# Side-chain substitutions in a nanobody designed against polyketide synthase PksJ

The starting design is a 122-residue nanobody directed at a sequence from the bacterial polyketide synthase PksJ. All structures and binding outcomes described here are computational estimates, and none has been measured.

Target sequence: MDKEQLINYMKMTLAEIIGCDADDIDENTSFFKLGITSVQALKVINKMRKKLNVEINPAAIFQYKCISDLAAYFLTLI

Starting nanobody: QVQLQESGGGLVQAGGSLRLSCAASGNTRSIYYMGWYRQAPGKEREFVAGIYSSGIIYYADSVKGRFTISRDNAKNTVYLQMNSLKPEDTAVYYCAVINTPDGPGAEDYEYWGQGTQVTVSS

The two are predicted to dock like this:
């Protein structure tokens, strides 16, 4: 899985969780501006660890500003 | 289908200690992740500490060196030992669990407890 494919998967995943259109999510928009809650963050982590088959730092979404940065981190784990 | 019961909260003076417990019951045969989160008045819920079934542990920077997470797999219980408590640690503490049952039609679910109040007085 390359970075572009991972970013697209993350956009679809976040859109489902927050209830918006994936096409409206910019991978450079901060998670803070997107309004991601800790409950939603836990859902993101659960879906990503299953997709990537790795254990993920539960604080990762709080350590990276946006989808693009978090995707780069995830690529270091696979 | 997983029920979470937190306990161990209360009022304590700054510098003191508390130990939180969260017991998971119900369909608990595949608990993958157990974690602690907290929400102070007027703030968003934040990650405190988490432990995976593999034994890998993570802490928020604000609690490293003061808090210790552990789990007892036989009891499906997670603990948070909180030492050197500060007024800033005052919050409702929530337990969260990811249950990953295997098999056809099984779905991973995130479960949350109802929370336990921790109040640290100066």
């Amino acid at each position: 899985m390359d970075k572009e494919q991972l970013i697209n998967y993350m956009k679809m995943t976040l859109a489902e969780i927050i209830g918006c259109d994936a096409d409206d999510i910019d991978e450079n928009t901060s998670f803070f501006k997107l309004g991601i809650t800790s409950v939603q963050a836990l859902k993101v982590i659960n879906k990503m660890r299953k997709k990537l088959n790795v254990e993920i730092n539960p604080a990762a979404i709080f350590q990276y500003k946006c989808i693009s940065d978090l995707a780069a981190y995830f690529l270091t784990l696979i | 289908q997983v029920q979470l019961q937190e306990s161990g909260g209360g009022l304590v003076q700054a510098g003191g200690s508390l130990r939180l417990s969260c017991a998971a019951s119900g369909n608990t045969r595949s608990i993958y992740y157990m974690g602690w989160y907290r929400q102070a008045p007027g703030k968003e819920r934040e990650f405190v500490a988490g432990i995976y079934s593999s034994g890998i542990i993570y802490y928020a920077d604000s609690v490293k060196g003061r808090f210790t997470i552990s789990r007892d797999n036989a009891k499906n219980t997670v603990y948070l030992q909180m030492n050197s408590l500060k007024p800033e640690d005052t919050a409702v503490y929530y337990c969260a669990v990811i249950n990953t049952p295997d098999g056809p039609g099984a779905e991973d679910y995130e479960y949350w407890g109802q929370g336990t109040q921790v109040t640290v007085s100066s």

Numbering is sequential along each chain and follows no antibody scheme. The nanobody covers a helical stretch of the target, from S38 to K50, and the loop that follows. On the helical side, binder I98, E110 and W112 surround target L42, while D108 and E110 form salt bridges with target R49 and K43, respectively. On the loop side, binder Y33, F47, Y52 and Y58 gather around target P58, and S54 hydrogen-bonds to target E55.

Each candidate carries one substitution and is compared with the template, the best design up to that point.

## 1. T to L at position 100

With T changed to L at position 100, in CDR3, engagement with the target likely fades. The original threonine only grazes target R49, and the variant has no reliable docked arrangement. Leucine is larger and lacks a hydroxyl, but the contacts do not show whether either difference matters.

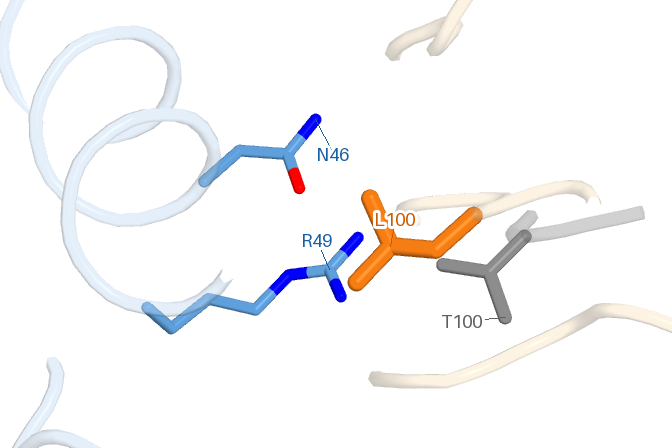
T to L at position 100, laid onto the template's pose near target N46 and R49, with the old side chain gray, the new one orange and target residues blue. Throughout, dashed lines are the polar contacts of just the one model drawn; some don't hold up in repeat predictions, and the text doesn't count them.

## 2. Y to L at position 109

Modelling of Y to L at position 109 places the candidate below the template. This CDR3 tyrosine makes only marginal contact with target N46, yet without it the placement of the nanobody becomes uncertain. The ring may support the loop between binder D108 and E110.

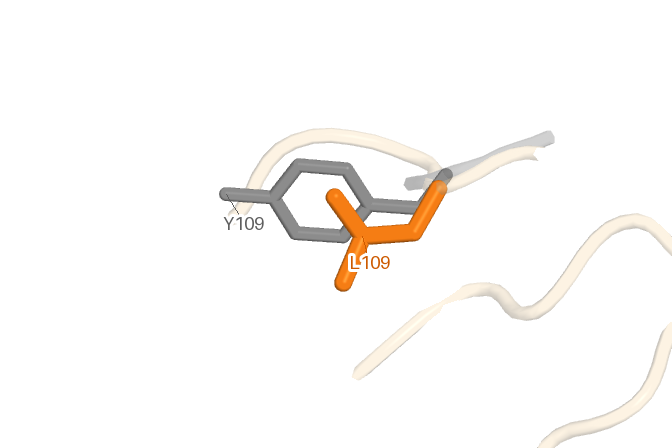
Y to L at position 109, with no target residue near enough to draw.

## 3. P to G at position 101

P to G at position 101 appears, in the prediction, to impair binding. This CDR3 proline has no persistent target contact, and the glycine variant does not dock convincingly. Proline restricts the backbone whereas glycine frees it, so the loop may become too flexible.

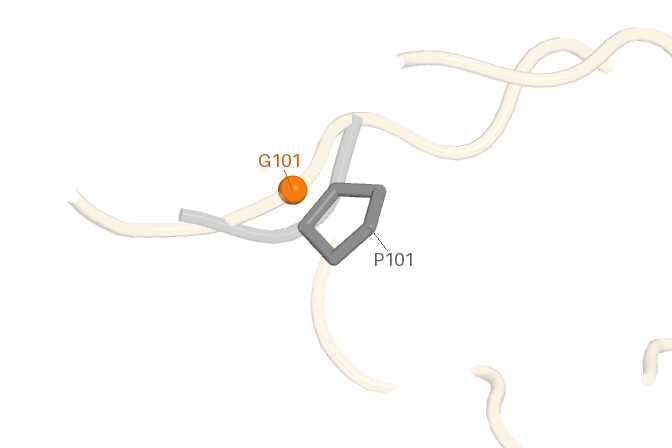
P to G at position 101, with no target residue in drawing range.

## 4. S to Y at position 54

When S to Y at position 54 is modelled, the complex is destabilized. The CDR2 serine hydrogen-bonds to target E55, whereas the tyrosine variant finds no well-defined position on the target. Tyrosine also has a hydroxyl, but its bulky ring probably holds the group too far out to make the same bond.

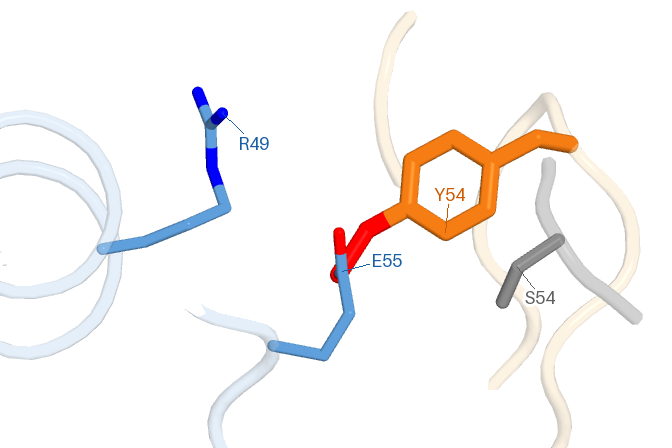
S to Y at position 54, beside target R49 and E55.

## 5. D to H at position 108

For D to H at position 108, predicted binding deteriorates. The CDR3 aspartate forms a salt bridge with target R49 and lies against K50. Histidine brings no negative charge to this basic patch, which may be why no dependable complex emerges.

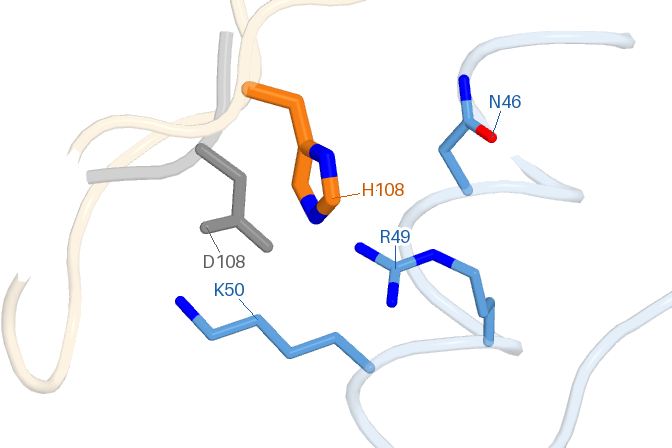
D to H at position 108, with target N46, R49 and K50.

## 6. Y to G at position 58

With Y changed to G at position 58, engagement likely fades sharply. The CDR2 tyrosine rests on target I56, N57 and P58, and the variant cannot be placed with confidence. Glycine removes the entire side chain, presumably leaving this part of the target loop uncovered.

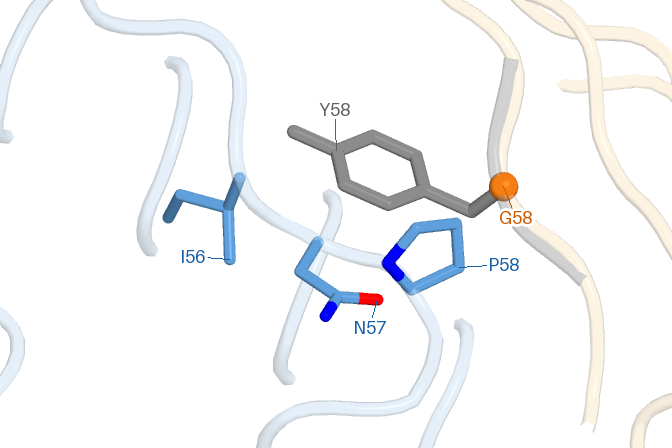
Y to G at position 58, laid onto the template's pose beside target I56, N57 and P58.

## 7. Y to F at position 52

Modelling of Y to F at position 52 ranks the candidate below the template. This CDR2 tyrosine lies against target E55, I56 and P58 and hydrogen-bonds to the backbone of that isoleucine. Phenylalanine lacks only the hydroxyl, yet the binding mode becomes uncertain, suggesting that the bond helps anchor the ring.

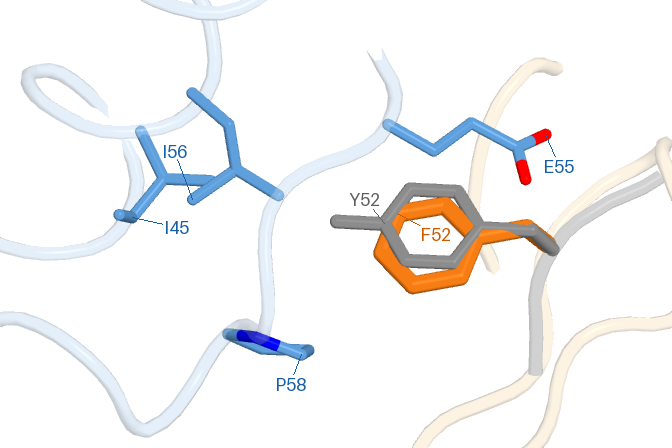
Y to F at position 52, laid onto the template's pose near target I45, E55, I56 and P58.

## 8. I to S at position 56

I to S at binder position 56 appears to improve predicted binding greatly. The CDR2 isoleucine merely brushes target E55, whereas serine hydrogen-bonds to it. Binder Y58 also gains a hydrogen bond to E55, although it loses its packing against target I56, and binder Y32 no longer rests on E55.

A small hydroxyl-bearing side chain plausibly suits the carboxylate better than a hydrocarbon does, and may leave room for Y58 to reach it. This candidate becomes the template.

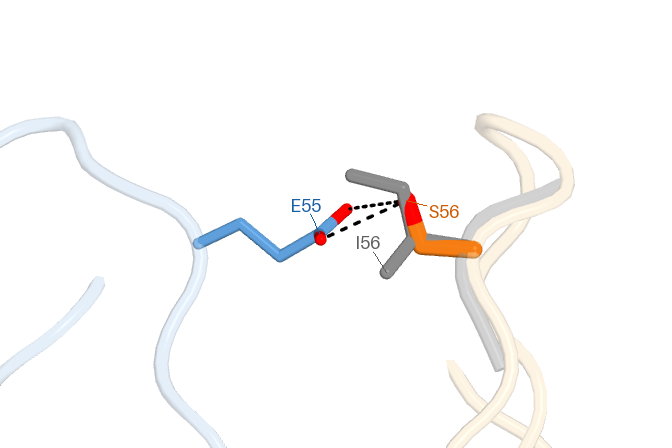
I to S at binder position 56, next to target E55.

## 9. E to L at position 110

When E to L at position 110 is modelled, the complex becomes less stable. Leucine preserves this CDR3 position's packing against target L42 and K43, but gives up the salt bridge to K43 and the contacts with N46, including a hydrogen bond. Elsewhere, binder Y37 reaches target L42 and D108 bonds to N46, while R45 stops packing against target S38. The new contacts apparently cannot make up for the carboxylate.

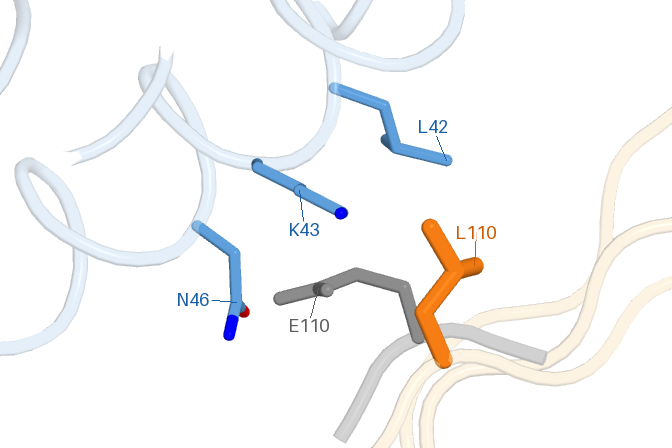
E to L at position 110, with target L42, K43 and N46.

## 10. Y to D at position 52

For Y to D at position 52, binding probably deteriorates severely, and no credible docking is found. Aspartate lacks the ring that covers target E55, I56 and P58 and is likely too short to reach the target backbone. Its charge may also repel E55.

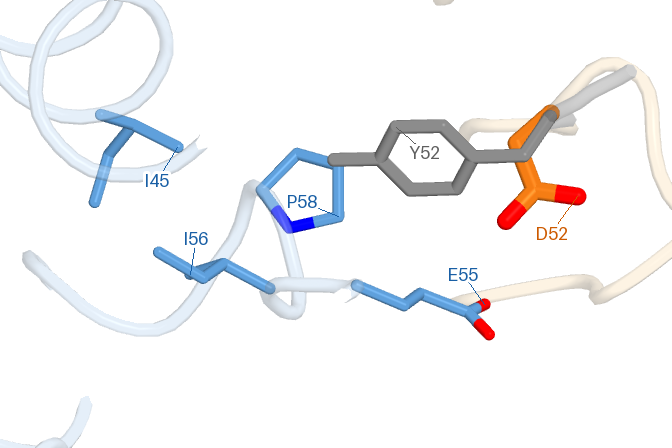
Y to D at position 52, near target I45, E55, I56 and P58.

## 11. T to V at position 100

With T changed to V at position 100, engagement likely weakens. Both residues just skim target R49, so the contacts leave the decline unexplained. Valine has nearly the shape of threonine, which hints at a role for the hydroxyl.

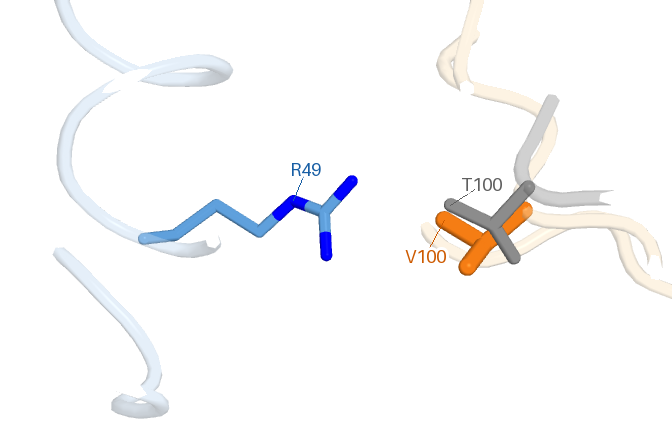
T to V at position 100, beside target R49.

## 12. I to A at position 98

Modelling of I to A at position 98 puts the candidate far below the template. The CDR3 isoleucine fits against target L42 and N46, whereas alanine retains only a glancing contact with N46. Binder Y32 gains a hydrogen bond to N46, but Y58 loses its bond to target E55 and D108 its packing against K50. The shorter side chain probably leaves a gap beside the hydrophobic L42.

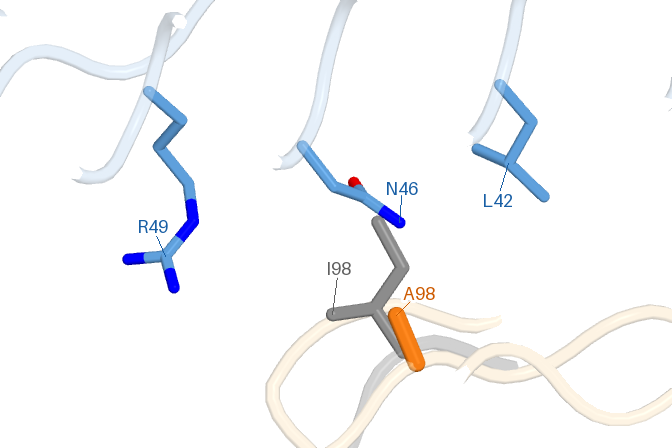
I to A at position 98, with target L42, N46 and R49.

## 13. D to Q at position 108

D to Q at position 108 appears to impair predicted binding heavily. In the current template, the aspartate forms salt bridges with both target R49 and K50, while the glutamine variant has no trustworthy bound structure. Glutamine is polar but neutral, so this result, like that for histidine, points to a need for negative charge.

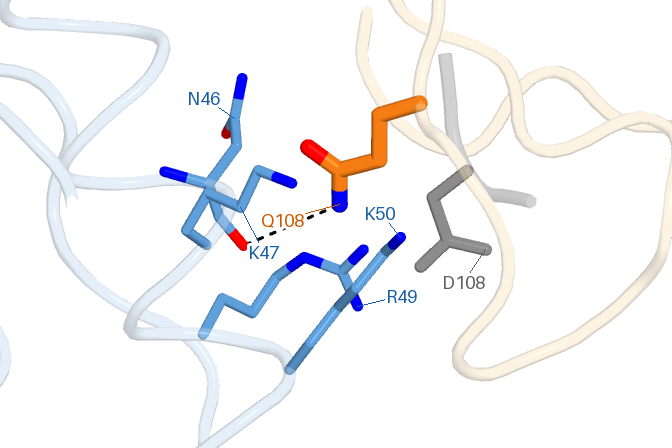
D to Q at position 108, near target N46, K47, R49 and K50.

## 14. Y to L at position 33

When Y to L at position 33 is modelled, the complex is strongly destabilized. The CDR1 tyrosine spans target L42 and P58, whereas leucine reaches only P58. Binder E110 also stops packing against target N46. Bridging the helix and the loop seems to require a longer side chain than leucine.

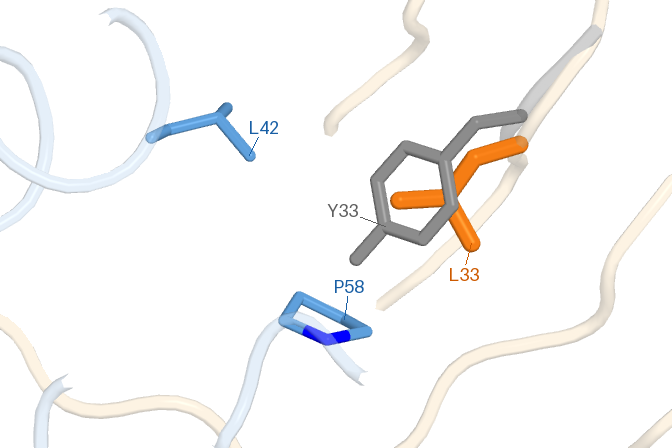
Y to L at position 33, with target L42 and P58.

## 15. Y to M at position 52

For Y to M at position 52, binding probably worsens considerably. Methionine still touches target E55 and P58 but neither packs against target I56 nor bonds to its backbone. Binder F47 exchanges target P58 for F62, and D108 loses its salt bridge to K50. Together with the F and D variants, this suggests that the site needs both ring and hydroxyl.

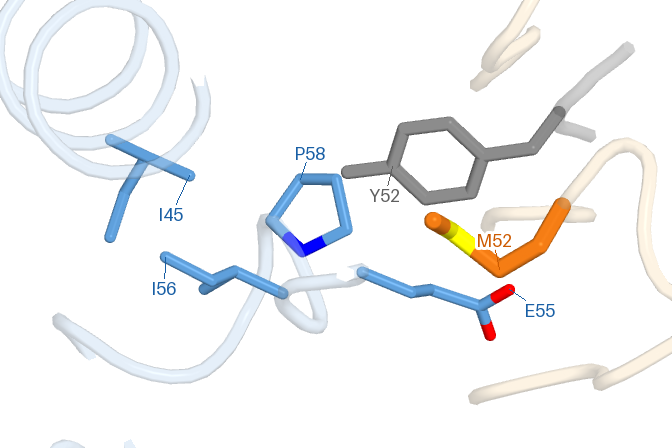
Y to M at position 52, near target I45, E55, I56 and P58.

## 16. T to S at position 100

With T changed to S at position 100, engagement likely falls steeply. Serine keeps the faint contact with target R49. Binder A106 gains a backbone hydrogen bond to target K50, and E110 loses its packing against N46. Since L, V and S all fare worse, threonine's branched shape and hydroxyl may act together to set the conformation of CDR3.

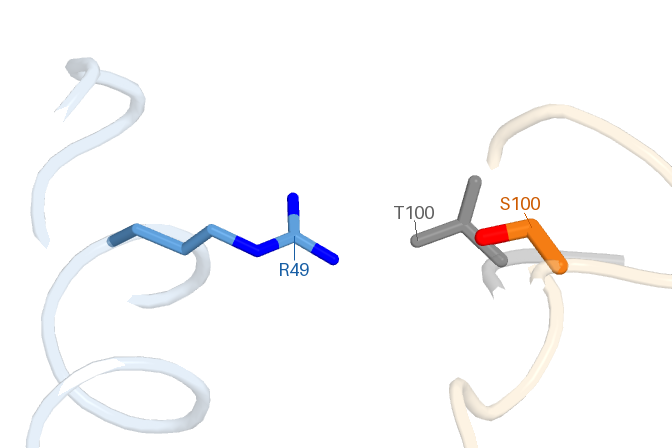
T to S at position 100, beside target R49.

## 17. R to F at position 29

Modelling of R to F at position 29 places the candidate above the template. Neither residue makes lasting contact with the target from this CDR1 position, so the contacts do not account for the gain. Phenylalanine might steady the loop, or removing a positive charge might help near a basic surface, but both ideas are conjecture. This candidate becomes the template.

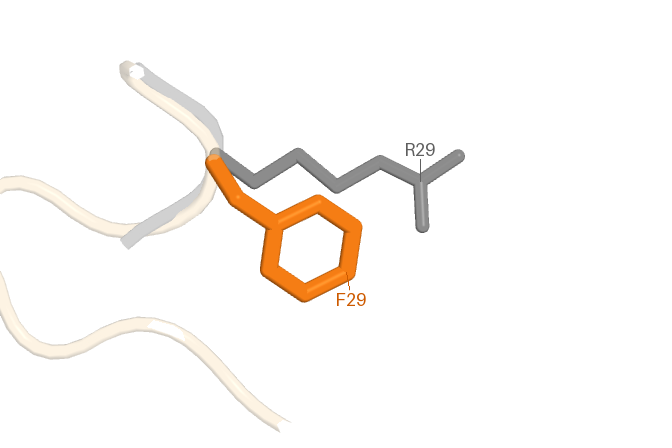
R to F at position 29, with no target residue close enough to show.

## 18. Y to E at position 109

Y to E at position 109 appears to reduce predicted binding greatly. The slight contact with target N46 disappears, and the neighbouring residues rearrange. Binder D108 now rests against N46 and hydrogen-bonds to it, while E110 loses its packing against target K43 and N46. As with leucine, the result fits a role for the tyrosine in positioning these acidic neighbours.

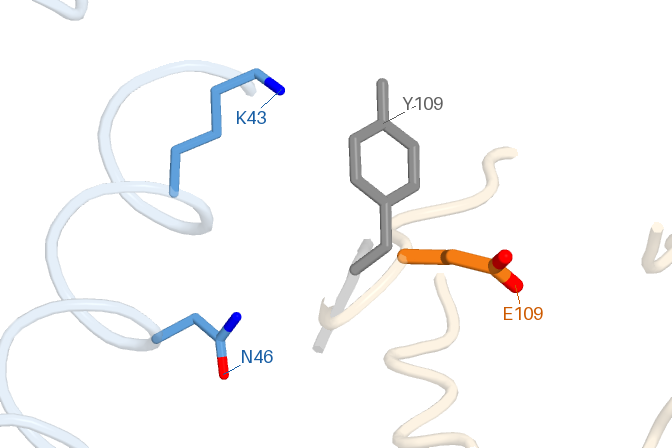
Y to E at position 109, with target K43 and N46.

## 19. P to G at position 101

When P to G at position 101 is modelled on the current template, the complex is markedly destabilized. This time the variant docks, with position 101 still making no sustained target contact and binder A106 gaining a backbone hydrogen bond to target K50. The contacts do not explain the loss, but its recurrence on a different template supports a structural role for proline.

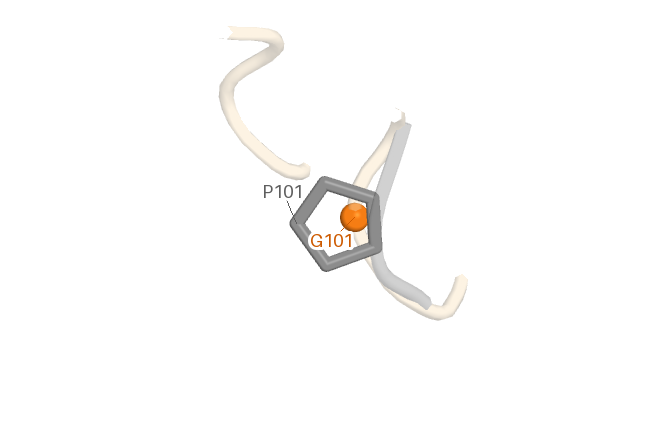
P to G at position 101, with no target residue near enough to draw.

## The final design and what the target favors

The best design is candidate 17, which carries I to S at position 56 and R to F at position 29. Its predicted binding is far better than that of the starting design, and its modelled interface is moderately confident.

Final nanobody: QVQLQESGGGLVQAGGSLRLSCAASGNTFSIYYMGWYRQAPGKEREFVAGIYSSGSIYYADSVKGRFTISRDNAKNTVYLQMNSLKPEDTAVYYCAVINTPDGPGAEDYEYWGQGTQVTVSS

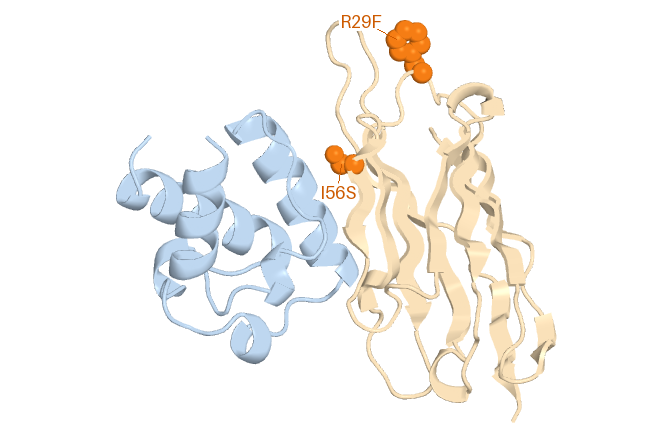
The whole final complex, with the target pale blue, the binder pale orange and the side chains that differ from the start as orange spheres.

Along the target helix, the predictions favor acidic binder residues facing the basic side chains: D108 for R49 and K50, and E110 for K43. Target L42 is best served by substantial packing from binder I98 and Y33, the latter also reaching P58. Framework residues R45, F47 and W112 contribute contacts but remain untested.

At the target loop, the predictions favor tyrosines at binder positions 52 and 58 around P58, with Y52 bonding to the backbone of target I56. Target E55 is best matched by hydroxyl donors, namely small serines at binder positions 54 and 56, joined by Y58. Away from the main contacts, the models prefer F29, T100, P101 and Y109, possibly for their effect on loop shape.

The predictions argue against neutralizing either acidic anchor, shrinking the packing side chains, adding bulk at position 54, or treating a CDR3 residue as dispensable because it hardly meets the target.